User: The target is an aldehyde-activating protein from Gammaproteobacteria.

Target sequence: MMKGECVCGEVKFTITGDTSQIIVCHCSTCRKATGAGGVPIIIASNQIFHWDSGVDSIRSWDAPVGEWTTNFCTVCGSPLPRANDADSMAIPAGLITLGGDDLKVEHHIYSSDKPAWEEFGDAGMVHPQAFGSGCSER

Starting minibinder: GSRVERVKKMLKKYIEKGNAIIKFMPKGKARNELIVLTNALRSLYIEAEEKGEFDEKKLESILRIVGRLSDAIKEAKELYKDYKKDAKKFLQ

Here is the predicted structure of the unmutated complex.
Amino acid sequence: MMKGECVCGEVKFTITGDTSQIIVCHCSTCRKATGAGGVPIIIASNQIFHWDSGVDSIRSWDAPVGEWTTNFCTVCGSPLPRANDADSMAIPAGLITLGGDDLKVEHHIYSSDKPAWEEFGDAGMVHPQAFGSGCSER
Amino acid sequence: GSRVERVKKMLKKYIEKGNAIIKFMPKGKARNELIVLTNALRSLYIEAEEKGEFDEKKLESILRIVGRLSDAIKEAKELYKDYKKDAKKFLQ
């Protein structure tokens, strides 16, 4: 079981089952959406993902180009869990406040878009574009 | 009690409606919002199963989320009516 929240604690959530390991997305949209060199994400089925509080403070925004939707807290601006597909959520791993100590970075995707100053401190598989683009060069 | 059971029946109805239309929607803000709202109602349904009651603040939140979901479903049906013929059949 894992629990997470935004910076102000208005939005809280619980994950009651097994997720993916951590995937770090380095695409330019993820970088701009967070201000980070990449966004560590975990994927959870809708069946194991539960909003505990603060749904009224969740707002969504669609990027005008590309297939990117962000959810954010209207009180503090924190990026929030969002739909990954019809059946699952994409959750910024940095929001986890309880549990998840066994999570590790398993993949880096869109690594060709990473900023030049970013170096990886993990043994995760490196993909220049989406999953399976296959380049492990760093 | 009787009020909690009526609320649980309403939650189940809207969870089923949300899940049905989501399957036929394209990726984007509208589908993401339906998923957020449907997940929120499912979380509230589970809480009702475990606790057997709602305080007044929680009931107000339920009614707001149901209203938002109902409006989002109506909007989705109008935007995607030809694409969603099968979804309309299941949402009646």
């Amino acid at each position: 079981m894992m629990k997470g929240e935004c910076v102000c604690g208005e939005v809280k959530f619980t994950i009651t089952g097994d997720t993916s390991q951590i995937i770090v997305c380095h695409c330019s949209t993820c970088r701009k959406a967070t201000g980070a060199g990449g966004v560590p994400i975990i994927i959870a089925s809708n069946q194991i993902f539960h909003w505990d509080s603060g749904v009224d403070s969740i707002r969504s925004w669609d990027a005008p180009v590309g297939e990117w939707t962000t959810n954010f807290c209207t009180v503090c601006g924190s990026p929030l869990p969002r739909a990954n597909d019809a059946d699952s959520m994409a959750i910024p791993a940095g929001l986890i406040t309880l549990g998840g100590d066994d999570l590790k970075v398993e993949h880096h995707i869109y690594s060709s878009d990473k900023p030049a100053w970013e170096e990886f401190g993990d043994a995760g598989m490196v993909h220049p574009q989406a999953f399976g683009s296959g380049c492990s060069e760093r | 009690g009787s009020r909690v059971e009526r609320v649980k029946k309403m939650l189940k109805k809207y969870i089923e409606k949300g899940n049905a239309i989501i399957k036929f929607m394209p990726k984007g803000k509208a589908r993401n919002e339906l998923i957020v709202l449907t997940n929120a109602l499912r979380s509230l349904y589970i809480e009702a199963e475990e606790k057997g009651e709602f305080d007044e603040k929680k009931l107000e939140s339920i009614l707001r989320i149901v209203g938002r979901l109902s409006d989002a479903i109506k909007e989705a049906k109008e935007l995607y009516k030809d694409y969603k013929k099968d979804a309309k059949k299941f949402l009646q």

Advisor: The structures and changes in binding discussed here all come from computation, not measurement.

User: Will the target be bound less tightly after substituting R to Q at binder position 31?

Advisor: No, more tightly, by prediction, and this design becomes the incumbent. In helix 2, R31 only grazes the target's D85 and A86, and Q31 grazes just A86. The binder's K27 also loses contact with target E67. Removing a positive charge near an aspartate is not an obvious benefit, and the contacts leave the gain unexplained.

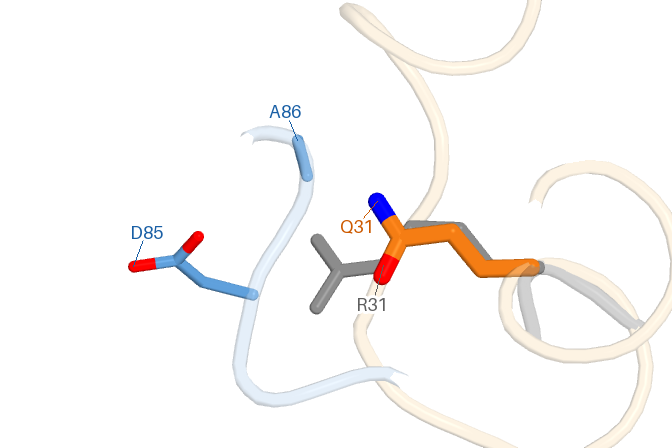
R to Q at position 31 near target D85 and A86, with the old side chain gray, the new one orange and target residues blue. In every panel, a dashed line is a polar contact in that particular model; only those that persist from model to model count as bonds in the text.

User: Would E to A at position 16 be a step backward for this binder?

Advisor: No, the prediction is more like standing still, so the incumbent stays. Neither residue at this helix 1 position keeps in contact with the target. The binder's R42 loses its contact with target Q47, at no apparent cost.

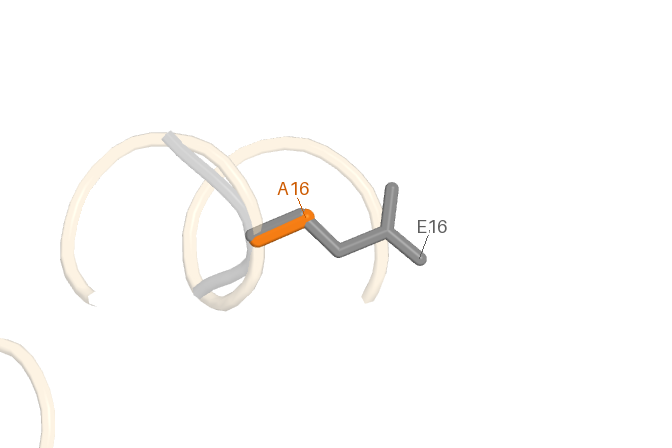
E to A at position 16, with no target residue near enough to draw.

User: If we substitute R to T at position 42, do we lose affinity?

Advisor: Yes, predicted affinity falls sharply. From helix 2, R42 hydrogen-bonds to the backbone of target N46 and F49 and rests against Q47. With T42, the complex cannot be modelled reliably. Arginine is long and rich in donors suited to backbone carbonyls, which threonine is probably too short to reach.

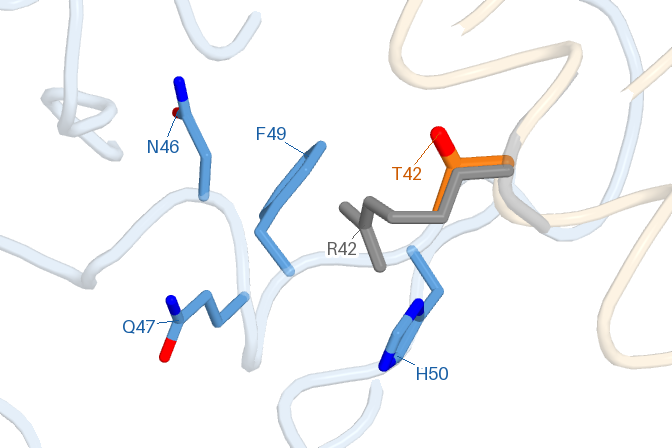
R to T at position 42, with target N46, Q47, F49 and H50.

User: Where does the design with K to R at position 23 land relative to the incumbent?

Advisor: On par in predicted binding, and it is not kept. The substitution preserves the positive charge in helix 1, and neither side chain makes a lasting contact with the target.

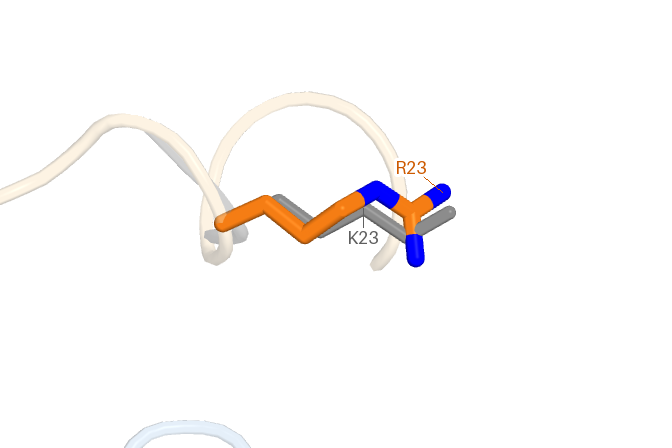
K to R at position 23, with no target residue in range.

User: Tell me what I to V at position 35 does to affinity for the target.

Advisor: It raises predicted affinity, making this the new incumbent. I35, in helix 2, lies against target A83 and A86, while V35 keeps only A83. Valine remains hydrophobic and branched, which suits an alanine's methyl group, but the contacts do not show why being smaller helps.

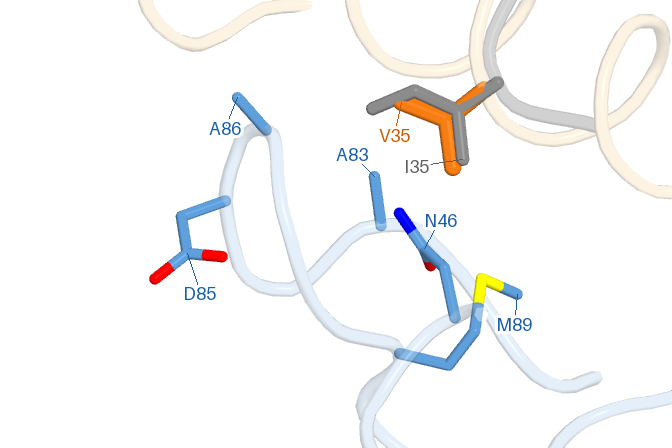
I to V at position 35, among target N46, A83, D85, A86 and M89.

User: Will the target be held less tightly after S to I at position 43?

Advisor: Yes, far less tightly in the prediction. S43, in helix 2, hydrogen-bonds to the backbone of W51 in a target strand. The I43 design has no dependable placement on the target. Isoleucine lacks the hydroxyl and adds bulk close to that strand, and either could be responsible.

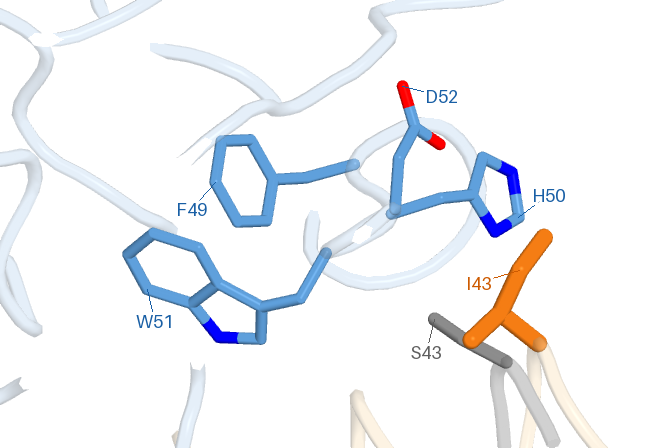
S to I at position 43, beside target F49, H50, W51 and D52.

User: Would E to D at position 33, together with F to L at position 54, be a step backward?

Advisor: No, a predicted step forward, and both substitutions enter the incumbent. In helix 2, E33 only brushes target S60, whereas D33 hydrogen-bonds to it, and the binder's K29 gains a hydrogen bond to S60 too. Position 54 is in a binder loop, with no sustained target contact before or after. The shorter carboxylate may meet the serine hydroxyl better, but neither substitution is tested alone, so the credit cannot be assigned.

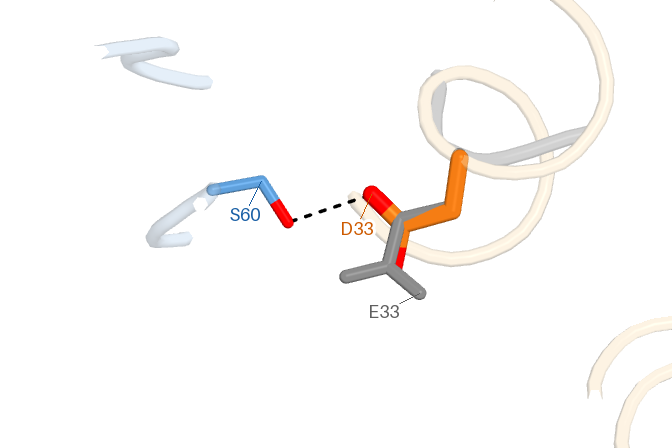
E to D at position 33, with target S60.

User: If we substitute G to H at position 28 and N to L at position 32, do we lose affinity?

Advisor: Yes, computed affinity drops steeply. The binder's loop residue G28 lightly touches target D62 and T69, while H28 has no settled contact. In helix 2, N32 lies against target T69 and A83 and hydrogen-bonds to N71 and the A83 backbone. L32 touches A83 and D85, but its side chain cannot form those bonds.

Nearby, binder K27 loses target D85, and K29 gives up S60 for a bond to the A63 backbone. Binder V35 gains contact with A86, while D33 comes close to the like-charged target D62. Lost polar bonds and a displaced loop are both plausible causes, and this design cannot separate them.

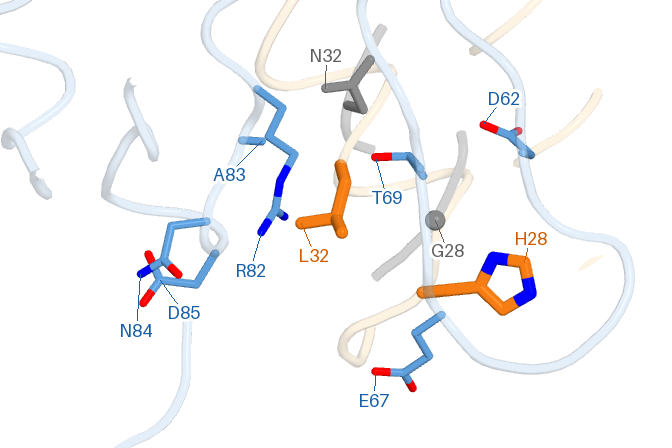
G to H at position 28 and N to L at position 32, with target D62, E67, T69 and R82 through D85.

User: Where does K to R at position 23 land relative to the present incumbent?

Advisor: On par again in the prediction, so K23 stays. Lysine still has no persistent target contact. Arginine now skims target A86 and D87, apparently too lightly for its charge to matter.

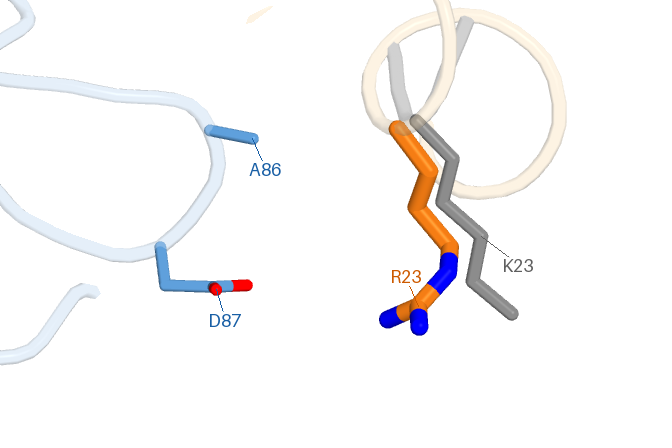
K to R at position 23, near target A86 and D87.

User: Tell me what V to N at position 35 does to affinity.

Advisor: It lowers predicted affinity, so V35 is retained. N35 keeps valine's contact with target A83 and adds a hydrogen bond to N46. However, the binder's N39 loses its hydrogen bond and contact with that same N46. Binder V36 gains contact with target I58 but loses its backbone hydrogen bond to W51. The new amide may compete with N39, disturbing more than it adds.

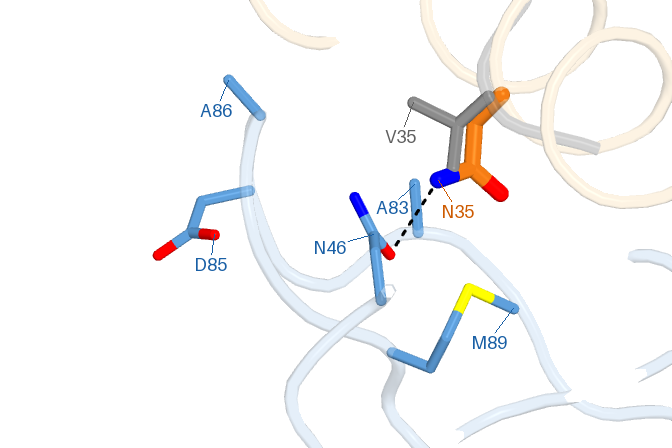
V to N at position 35, with target N46, A83, D85, A86 and M89.

User: Will the target be bound less tightly after V to I at position 35?

Advisor: No, about equally tightly as modelled, and the incumbent stands. Isoleucine keeps target A83 and regains A86. This reverses an earlier favorable substitution without a matching loss, now with D33 and L54 in the binder. Valine's advantage may therefore be modest or depend on its surroundings.

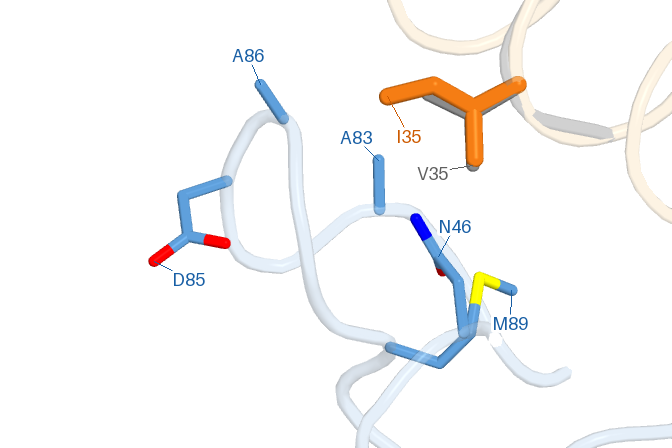
V to I at position 35, with target N46, A83, D85, A86 and M89.

User: Would I to L at position 22 be a step backward?

Advisor: No, predicted binding holds level, and I22 remains. Both hydrophobic residues reach from helix 1 to A86 in a target loop. Binder Q31 gains contact with target D85 and A86, and V35 with A86, while K27 loses D85. This patch seems able to trade contacts with little consequence.

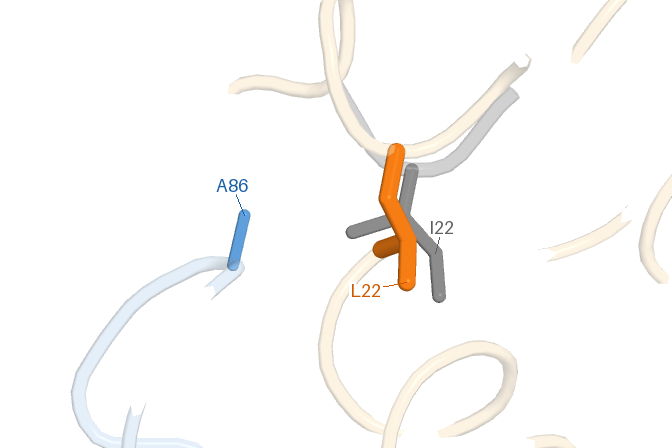
I to L at position 22, beside target A86.

User: If we substitute G to A at position 28 and A to Q at position 40, do we lose affinity?

Advisor: Yes, a great deal, according to the prediction. G28 sits close to target D62 and T69, and A40, in helix 2, rests on target V55. With both enlarged, no trustworthy bound arrangement emerges. Crowding at either site is possible, but neither substitution can be singled out.

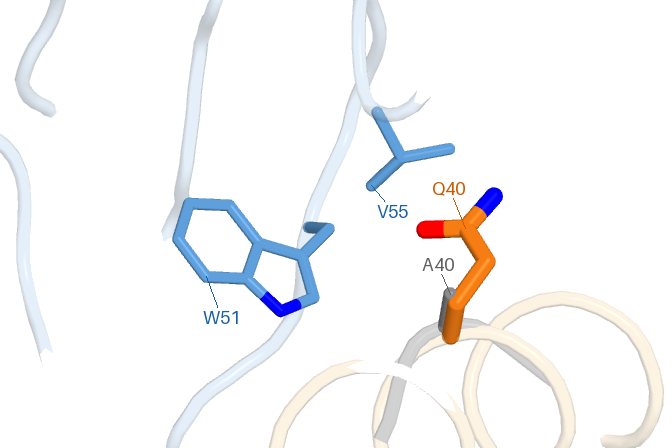
A to Q at position 40, with target W51 and V55.

User: Where does G to V at position 28 land relative to the incumbent?

Advisor: Far below it in predicted binding. V28 loses glycine's light touch on target D62 and T69, and the binder's K29 loses its contact with S60 and its backbone hydrogen bond to D62. Farther away, binder R68 loses its salt bridge to target D56, while binder S61 gains a hydrogen bond there.

This substitution stands alone, so position 28 matters despite its faint contacts. Glycine may allow a loop conformation or close approach that other residues hinder, which fits the histidine and alanine designs too.

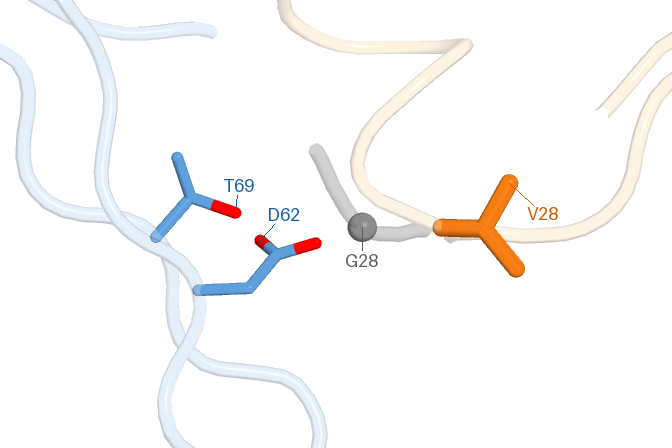
G to V at position 28, with target D62 and T69.

User: Tell me what A to M at position 40, with R to W at position 42, does to affinity.

Advisor: The pair lowers predicted affinity greatly. M40 keeps alanine's contact with target V55 and adds W51. W42 leans on target H50, but arginine's hydrogen bonds to the N46 and F49 backbone are gone, and binder N39 loses its hold on N46. As with threonine, losing the arginine could explain the drop, though methionine's share is unknown.

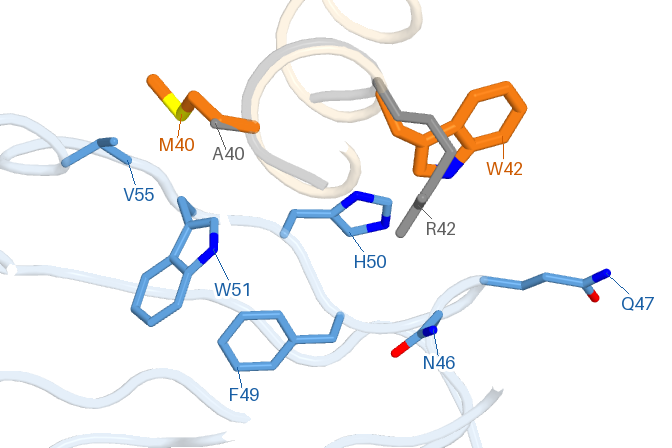
A to M at position 40 and R to W at position 42, with target N46, Q47, F49, H50, W51 and V55.

User: Will the target be bound less tightly after I to T at position 46?

Advisor: No, it is predicted to be bound about as tightly, and I46 is kept. Both residues at this helix 2 position only graze target H50, which probably explains why a smaller, more polar side chain is tolerated.

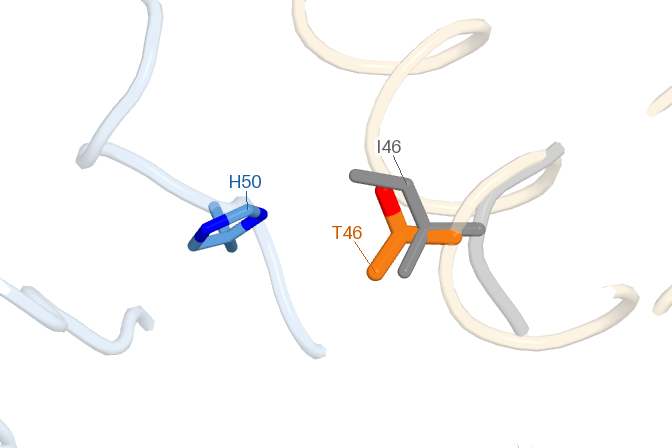
I to T at position 46, near target H50.

User: Would V to L at position 36 be a step backward?

Advisor: No, the computed result is a standstill, leaving the incumbent in place. V36, in helix 2, lies against target W51 and shares a backbone hydrogen bond with it. L36 loses that bond but keeps the hydrophobic contact and reaches target I58. Binder R68 gains a hydrogen bond to the I58 backbone, while K29 loses its backbone bond to D62. The gains and losses may roughly cancel.

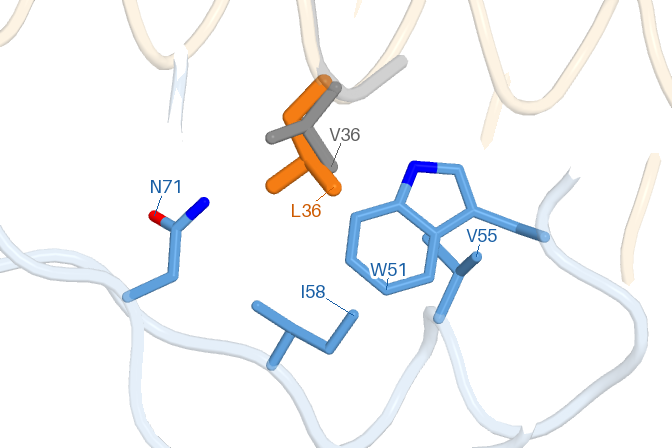
V to L at position 36, with target W51, V55, I58 and N71.

User: Which design is best overall, and what does this target want from a binder?

Advisor: The best carries R to Q at position 31, E to D at position 33, I to V at position 35 and F to L at position 54. It is predicted to bind far better than the starting design, with a confidently modelled interface.

Final sequence: GSRVERVKKMLKKYIEKGNAIIKFMPKGKAQNDLVVLTNALRSLYIEAEEKGELDEKKLESILRIVGRLSDAIKEAKELYKDYKKDAKKFLQ

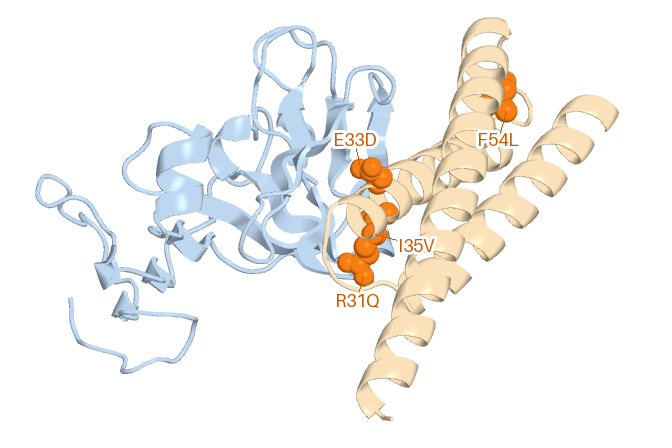
The final complex, with the target pale blue, the binder pale orange and side chains that differ from the start as orange spheres.

The predictions favor a binder whose helix 2 carries most of the interface. Single substitutions most strongly support a long donor, R42, for the target's N46 and F49 backbone, a small hydroxyl, S43, for the W51 backbone, and glycine at position 28 in the preceding loop. Aliphatic residues suit binder positions 22, 35 and 36, against target A86, A83 and W51 respectively, with some latitude in shape.

The favored model also pairs binder K29 and D33 with target S60, N32 with N71 and A83, and N39 with N46. It sets a small A40 against target V55, and the positive R64 and R68 of helix 3 against target D56. None of these is tested alone, so their importance is less certain.

The predictions argue against replacing G28 or R42, putting hydrophobic bulk at position 43, and adding a polar residue at position 35 that draws target N46 away from the binder's N39.